User: The target is a type II toxin-antitoxin system prevent-host-death family antitoxin from Alphaproteobacteria.

Target sequence: MASETVYILQTYVQGRGKGLKAEPQVGCKDAEEARRKAERLAPLRLGVVAFSVSADTEMGDYDEQPTIIFKSGRLPPPFSDED

Starting antibody Fv, numbered sequentially along each chain: VH: QVQLVQSGAEVKKPGASVKVSCKAFGYPFEDYTTHWVRQAPGQGLEWVGWIDALLGNINYAQKFQGRVTMTRDTSISTAYMELSRLRSDDTAVYYCARSILNKENGGGFDYWGQGTMVTVSS VL: DIQMTQSPSSVSASVGDRVTIACRASQSISSKLNWYQQRPGKAPQLLIYAASSLQSGVPSRFSGSGSGTDFTLTINSLQPEDFATYYCQQDYDVEYTFGGGTKLEIK

Here is the predicted structure of the unmutated complex.
């Protein structure tokens, strides 16, 4: 089994009331594409985040935590600054 | 200069469909959202929905859900609105307009097309 | 959805007058309120966004105020080109809505 990394762009627009609505996720070929699209969309959305998720099955361990590539604006957990 | 140019007037029978185009000039079309707004003769403005040019995401007013389809072709900077199963109360001028979806910095619909009259008559 | 109520539905005024048009939202929309002018036979044009921000190219005799549920468009010293229909519109919710319009007529 091979290591697998996916690169994801997630954006947020006005939800009901004061909430956020997640738009459909966009798969990207690499971190550069995800970052570039997120930066382009940052002034056009309430929130954007580009991140990656990797699985490394070589040791039987999984890295399910997203790695943030770029973030901006209003974001829900786990992407908010509320660590 | 920023301009949106719409297709010409349409006359349709009840039950038919209509597809209106909106071609953008003078701005990076992919960075904007295109809205559709209609106005029946002598009446006010009614929002139909939006399509995001870069991602192709859509949002329709509940009233039109199931009858409206919005698409775009970024290679020619053109947005489309198709309304199906037309009835006489769909008779209106249909406008396209642009905006940005960043609600903290909202800018409203700053540029509008000239409008497309759609007449539905039995 | 959020209903927007404009008043009055029409108003007669003379060149040089001050006119105030009200817009009330059925729930708080913060400052997510835009104003448009529509001259007969023409597409609407943006005047005010974010309740009080003047769109580029719009004369300073137009101003907007309010937040929450109650909003006002004021036109100082009316000019002949200001006789038109005015619409408010909220962009707070996922479904955008317009007020019913206020027709400003020459007295």
């Amino acid at each position: 089994m091979a290591s697998e990394t996916v690169y994801i762009l997630q954006t947020y627009v006005q939800g009901r009331g004061k909430g956020l609505k997640a738009e459909p996720q966009v798969g990207c070929k690499d971190a550069e594409e995800a970052r570039r699209k997120a930066e382009r969309l940052a002034p056009l959305r309430l929130g954007v985040v580009a991140f990656s998720v990797s699985a490394d099955t070589e040791m039987g361990d999984y890295d399910e935590q997203p790695t943030i590539i770029f973030k901006s604006g209003r974001l829900p957990p786990p992407f908010s600054d509320e660590d | 200069q920023v301009q949106l140019v719409q297709s010409g007037a349409e006359v349709k029978k009840p039950g038919a469909s209509v597809k209106v185009s909106c071609k953008a000039f003078g701005y990076p079309f992919e960075d904007y959202t295109t809205h559709w707004v209609r106005q029946a003769p002598g009446q006010g403005l009614e929002w139909v929905g939006w399509i995001d040019a870069l991602l192709g995401n859509i949002n329709y007013a509940q009233k039109f859900q199931g009858r409206v389809t919005m698409t775009r072709d970024t290679s020619i900077s053109t947005a489309y609105m198709e309304l199906s199963r037309l009835r006489s109360d769909d008779t209106a001028v249909y406008y396209c307009a642009r905006s940005i979806l960043n609600k903290e910095n909202g800018g409203g619909f700053d540029y509008w097309g000239q409008g497309t009259m759609v007449t539905v008559s039995s | 959805d959020i209903q927007m109520t404009q008043s009055p539905s029409s108003v007669s005024a003379s060149v040089g007058d001050r006119v105030t048009i009200a817009c009330r939202a059925s729930q708080s929309i913060s400052s997510k309120l835009n104003w448009y002018q529509q001259r007969p036979g023409k597409a609407p044009q943006l005047l005010i966004y974010a309740a009080s921000s003047l769109q580029s190219g719009v004369p300073s005799r137009f101003s907007g105020s309010g937040s929450g549920t109650d909003f006002t468009l004021t036109i100082n010293s009316l000019q002949p080109e200001d006789f038109a229909t005015y619409y408010c519109q909220q962009d707070y919710d996922v479904e955008y809505t317009f007020g019913g319009g206020t027709k400003l007529e020459i007295k």

Expert: All structures and binding outcomes here are computed predictions, with no experimental measurement behind them.

User: If the binder carries heavy L54F and light D93L, does binding get stronger?

Expert: No, it is predicted to weaken, so the starting design remains the incumbent. Heavy L54 in CDR-H2 rests against target R40 and L41, while light D93 in CDR-L3 only grazes target Q14 through G17. The variant cannot be placed reliably, and neither mutation can be blamed alone.

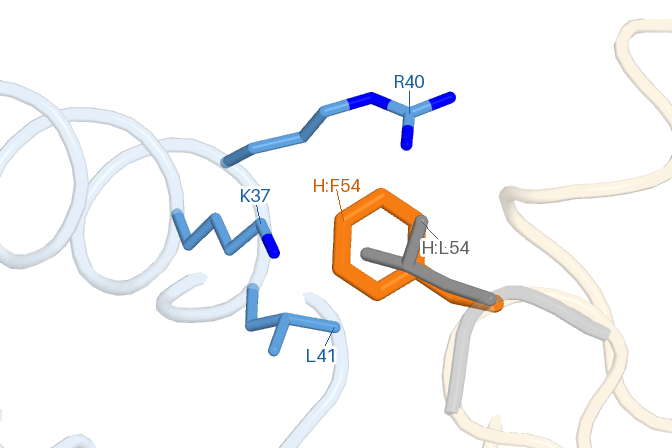
Heavy L54F beside target K37, R40 and L41, with the old side chain gray, the new one orange and target residues blue. Dashes in these pictures mark polar contacts in a single prediction; the text goes by what most predictions agree on, which may be fewer bonds.

User: How do heavy L55I and light Y92W change binding?

Expert: They erode predicted binding and are dropped. Heavy L55 in CDR-H2 leans on target L41, and light Y92 in CDR-L3 hydrogen-bonds with target Q14 and the backbone of G17 and K18. Earlier branching or a larger ring may fit poorly, but the new pose is too uncertain to tell.

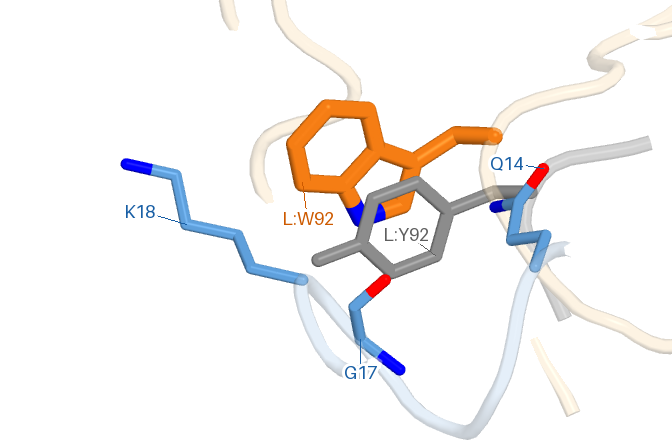
Light Y92W with target Q14, G17 and K18.

User: Does heavy L54Y leave binding intact?

Expert: Yes, and it improves predicted binding, giving a new incumbent. Like leucine, tyrosine lies against target R40 and L41, and its flat ring may cover their aliphatic portions better. Elsewhere, light K32 gains a hydrogen bond to target Q14, while light Y92 loses one to the backbone of target G17.

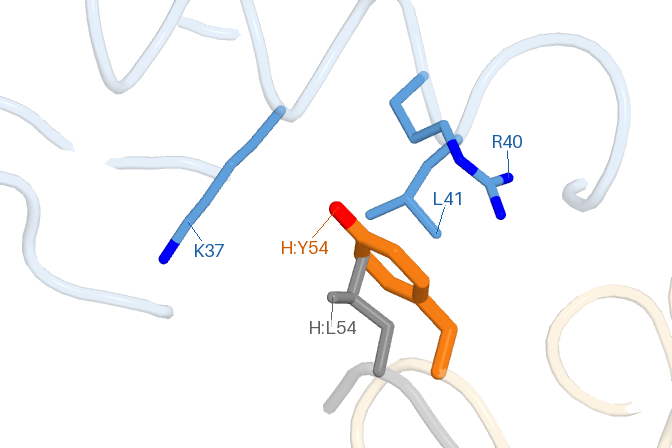
Heavy L54Y with target K37, R40 and L41.

User: Does heavy L101Y weaken binding?

Expert: Yes, it is predicted to, and the incumbent stays. Heavy L101 in CDR-H3 sits against target V13, whereas tyrosine finds no lasting partner. Heavy D31 also loses its contact with target L44. The smaller, nonpolar leucine probably suits this hydrophobic spot better.

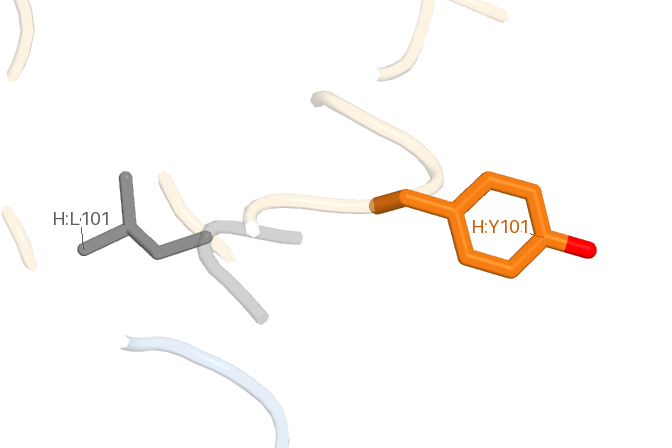
Heavy L101Y, with the old binder laid onto the new pose and no target residue near enough to draw.

User: Would heavy D52Y make binding stronger?

Expert: No, predicted binding weakens sharply, so aspartate stays. Heavy D52 in CDR-H2 forms a salt bridge with target R45, and the variant has no dependable pose. Replacing a compact negative charge with a bulky neutral ring probably deprives that arginine of its partner.

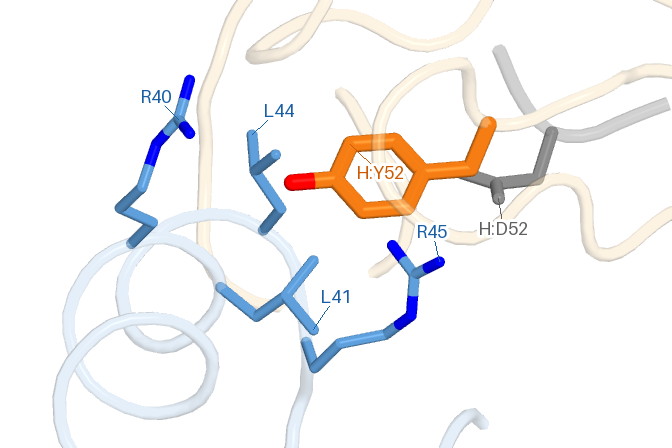
Heavy D52Y with target R40, L41, L44 and R45.

User: Explain briefly how heavy Y54L and heavy N102D change binding.

Expert: They severely erode modelled binding, and neither is kept. Heavy Y54 covers target R40 and L41. Heavy N102 in CDR-H3 hydrogen-bonds to the backbone of target P43 and touches L44 and R45. Aspartate lacks asparagine's hydrogen-bond donor, which may matter, but the ring is lost in the same step and the resulting pose is unreliable.

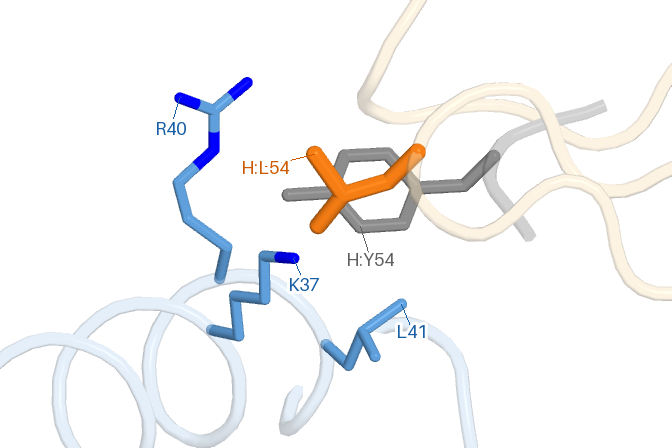
Heavy Y54L with target K37, R40 and L41.

User: Do heavy E104D and light K32F leave binding intact?

Expert: Yes, and predicted binding improves, so both join the incumbent. In CDR-H3, the shorter heavy D104 keeps the salt bridge and packing with target R74 but gives up target L46. In CDR-L1, light F32 trades lysine's hydrogen bond to target Q14 for packing across Q14, G17 and K18. Removing a positive charge near a target lysine may help too, though this step does not separate the mutations.

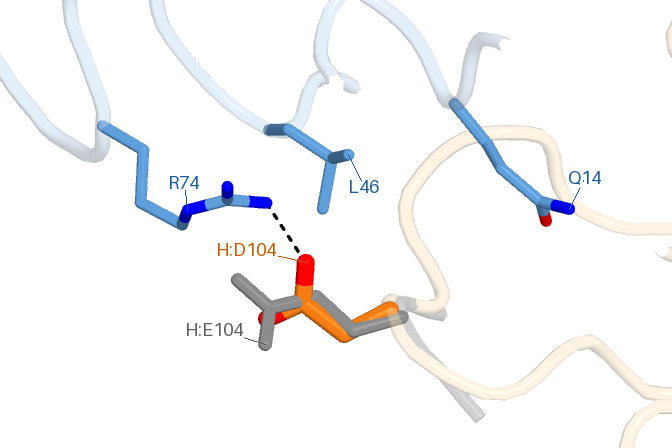
Heavy E104D with target Q14, L46 and R74.

User: Do heavy L55N and heavy N57E weaken binding?

Expert: Yes, the predicted loss is large, and both are discarded. In the incumbent's CDR-H2, heavy L55 meets target L41 and heavy N57 hydrogen-bonds to target E23. No trustworthy pose emerges for the variant. A polar asparagine may spoil the hydrophobic contact, and glutamate may repel target E23.

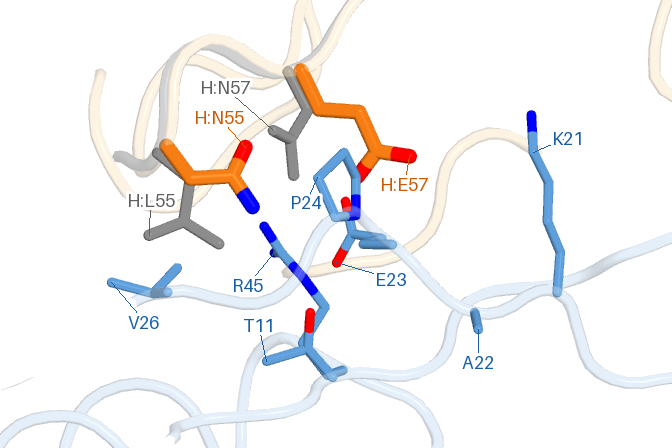
Heavy L55N and N57E laid onto the earlier design's pose, with target residues including T11, E23, P24 and R45.

User: If the binder carries heavy Y54L alone, does binding get stronger?

Expert: No, it is expected to weaken greatly, so tyrosine stays. Without the ring against target R40 and L41, the binder has no settled placement, which supports a real contribution from tyrosine. Leucine does hold a pose in the starting design, and the contacts do not explain why it fares so badly here.

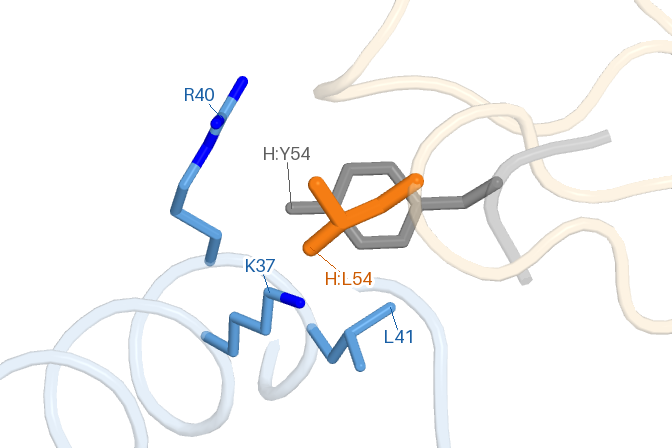
Heavy Y54L beside target K37, R40 and L41.

User: What do heavy N102G and light D93T do to binding?

Expert: They erode predicted binding badly, leaving the incumbent unchanged. Glycine removes the side chain that bonds to the target P43 backbone and rests on L44 and R45. Threonine removes the charge of light D93, which by now forms a salt bridge with target R16. Either loss could matter, and the variant's own contacts are uncertain.

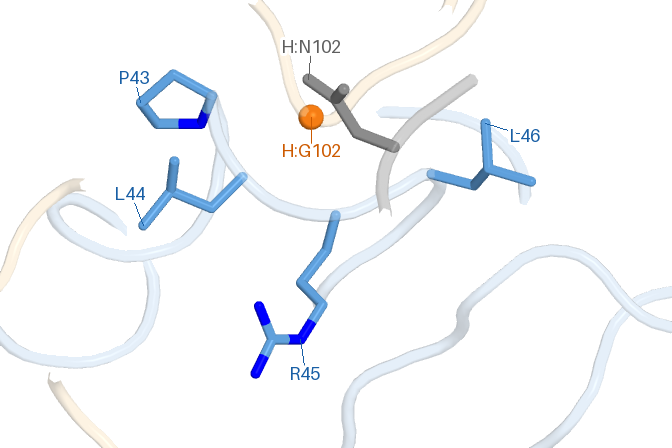
Heavy N102G with target P43, L44, R45 and L46.

User: Does heavy L55Y leave binding intact?

Expert: No, it strongly impairs modelled binding and is dropped. Leucine nestles against target L41, while tyrosine yields no convincing pose. Isoleucine and asparagine also appear here in losing steps, though with other mutations, so this site may need leucine's particular shape as well as its hydrophobicity.

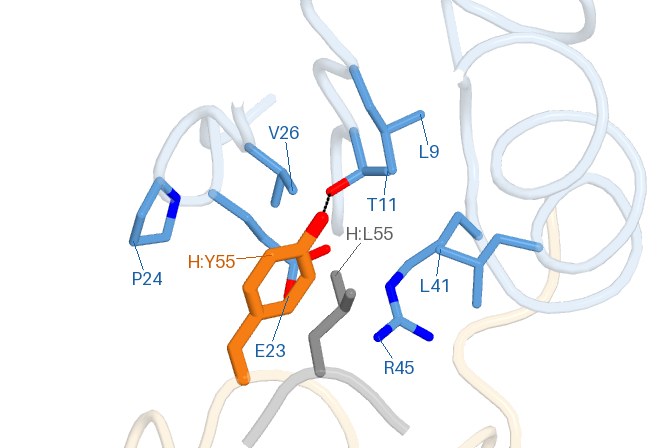
Heavy L55Y with target residues including V26, L41 and R45.

User: Does light F32N weaken binding?

Expert: Yes, in the prediction it does, so phenylalanine stays. Its ring spans target Q14, G17 and K18, whereas asparagine merely brushes Q14. Heavy D104 loses packing with target R74, as does light Y92 with target R16. Heavy L101 gains contact with target R45 and the light Y92 backbone bonds to target Q14, but these apparently cannot replace the ring's broad surface.

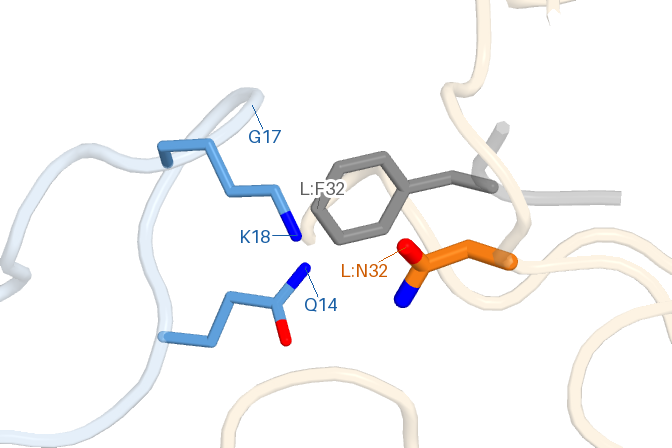
Light F32N with target Q14, G17 and K18.

User: With light S30E and light V94T, would binding get stronger?

Expert: Yes, it is predicted to, and both are carried forward. Light S30 in CDR-L1 has no stable contact, while glutamate just reaches target K18, perhaps adding charge attraction. In CDR-L3, threonine sits against target G15 as valine does, with a similar shape but more polarity. Heavy D104 loses its packing with target R74. These small shifts do not clearly explain the gain or assign it to either mutation.

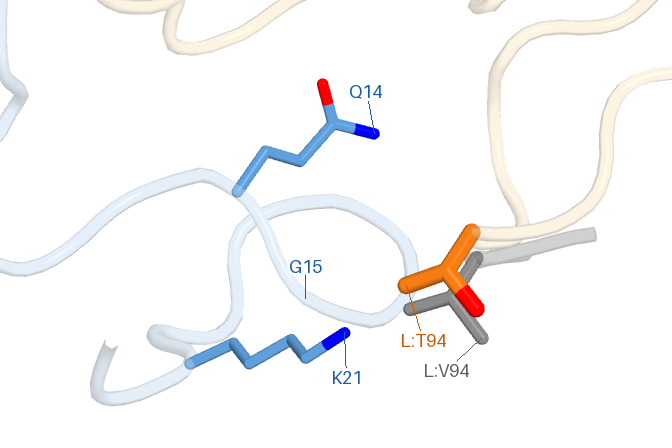
Light V94T with target Q14, G15 and K21.

User: How does heavy K103R change binding?

Expert: It leaves predicted binding about as it is, and the incumbent keeps lysine. Both side chains only skim target Q14 and L46 from CDR-H3, so exchanging one long positive residue for another plausibly matters little.

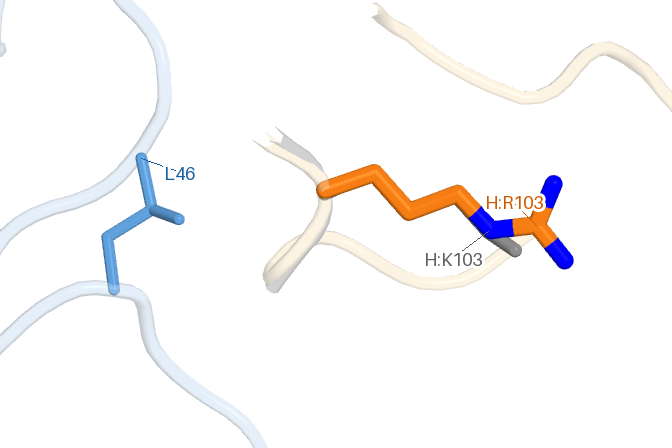
Heavy K103R with target L46.

User: Do heavy Y54F and heavy G106R leave binding intact?

Expert: Yes, modelled binding is essentially untouched, and the incumbent stands. Heavy F54 keeps target R40 and L41 and adds L44. In CDR-H3, heavy G106 hardly meets target Q14, whereas arginine presses against it and hydrogen-bonds to the backbone of G15 and G17. Heavy K103 also settles against target L46.

However, heavy L101 leaves target V13, and heavy N102 loses its bond to target P43 and its contact with R45, so gains and losses may cancel. Phenylalanine looks tolerable at heavy 54 in this setting, despite its earlier loss alongside light D93L.

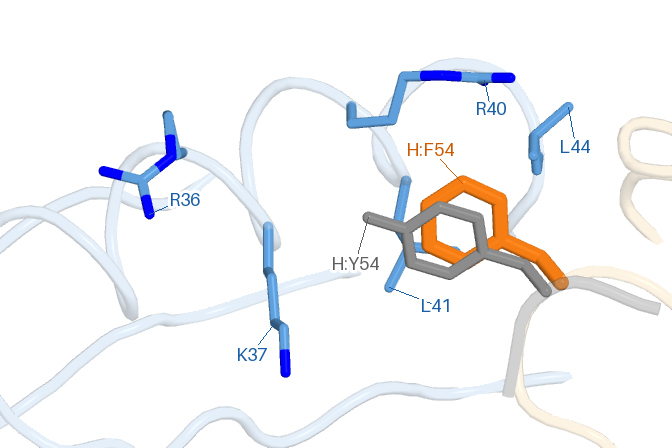
Heavy Y54F with target R36, K37, R40, L41 and L44.

User: Does heavy S99G weaken binding?

Expert: No, it strengthens predicted binding and enters the incumbent. Neither residue holds a contact with the target from this CDR-H3 position, but nearby heavy L101 gains packing against target R45. The effect seems indirect: glycine's small size and backbone freedom may let the loop sit better.

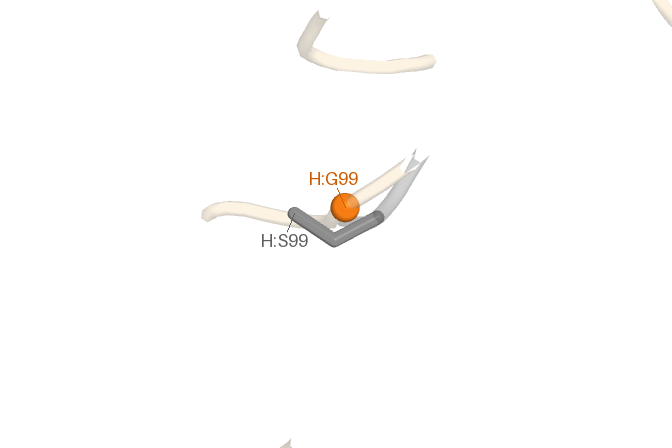
Heavy S99G, with no target residue close enough to draw.

User: If the binder carries heavy D52N and light D91G, does it bind more strongly?

Expert: No, predicted binding is far weaker, and neither is kept. Heavy N52 hydrogen-bonds to target E23 in place of the salt bridge with R45. In CDR-L3, the backbone bond from light D91 to target Q14 fades to a glancing contact with glycine.

The heavy chain's contacts also rearrange. Heavy D31 gains target L41 and a backbone bond to R45, and heavy Y32 gains target L44, but heavy E30 and Y54 lose their hold on target R40 and heavy L55 loses target L41. Together with heavy D52Y, this suggests that the negative charge matters, although the light mutation may share the blame.

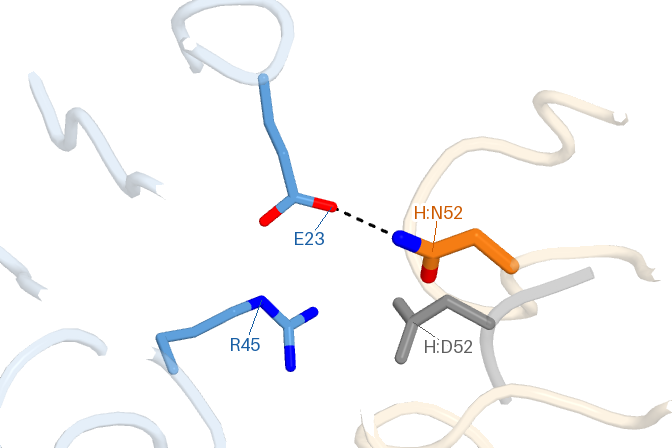
Heavy D52N with target E23 and R45.

User: How does heavy D31F change binding?

Expert: It erodes predicted binding steeply, so aspartate stays. Heavy D31 in CDR-H1 forms a salt bridge with target R40 and touches L44. Phenylalanine keeps only the L44 contact, and neighboring heavy E30 loses its own bridge to target R40. Hydrophobic packing apparently cannot substitute for these paired charges.

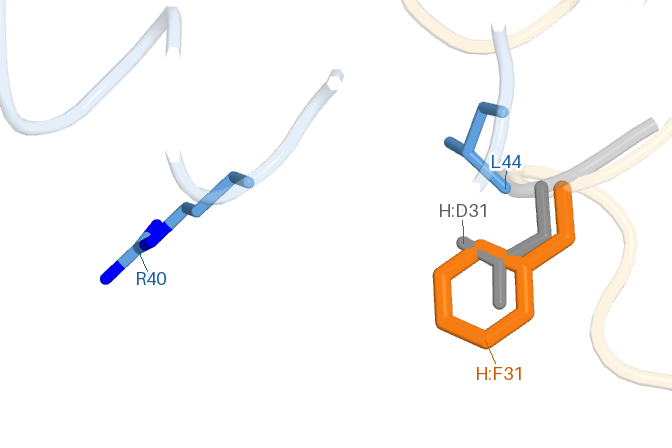
Heavy D31F with target R40 and L44.

User: Which design is best overall?

Expert: It is the incumbent with heavy L54Y, S99G and E104D and light S30E, K32F and V94T. It is predicted to bind far better than the starting design, with a confidently modelled interface.

Final sequence: VH: QVQLVQSGAEVKKPGASVKVSCKAFGYPFEDYTTHWVRQAPGQGLEWVGWIDAYLGNINYAQKFQGRVTMTRDTSISTAYMELSRLRSDDTAVYYCARGILNKDNGGGFDYWGQGTMVTVSS VL: DIQMTQSPSSVSASVGDRVTIACRASQSIESFLNWYQQRPGKAPQLLIYAASSLQSGVPSRFSGSGSGTDFTLTINSLQPEDFATYYCQQDYDTEYTFGGGTKLEIK

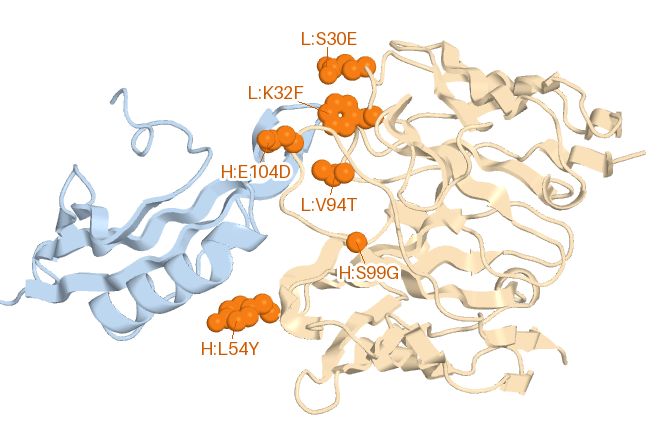
The whole final complex, with the target pale blue, the binder pale orange and side chains that differ from the start as orange spheres.

User: What does this target want from a binder?

Expert: The predictions favor acidic side chains facing its arginines: heavy E30 and D31 at target R40, heavy D52 at target R45, heavy D104 at target R74 and light D93 at target R16. Single mutations support this most directly at heavy 31 and 52.

Around the target helix, they favor an aromatic ring at heavy 54, with tyrosine best supported, leucine at heavy 55 against target L41, and asparagine at heavy 102 bonding to the target P43 backbone. Heavy N57 offers a neutral partner to target E23, and heavy L101 covers target V13 and R45, probably helped by glycine at heavy 99. Along target Q14 to K18, they favor phenylalanine at light 32, with light D91 and Y92 supplying backbone hydrogen bonds. Light E30 and T94 are supported only as a pair.

The predictions argue against aromatic replacements for heavy D31 or D52, tyrosine at heavy 55 or 101, and removing the rings at heavy 54 or light 32. Replacing heavy N102 or putting an acid at heavy 57 also looks risky, though that evidence comes only from paired mutations.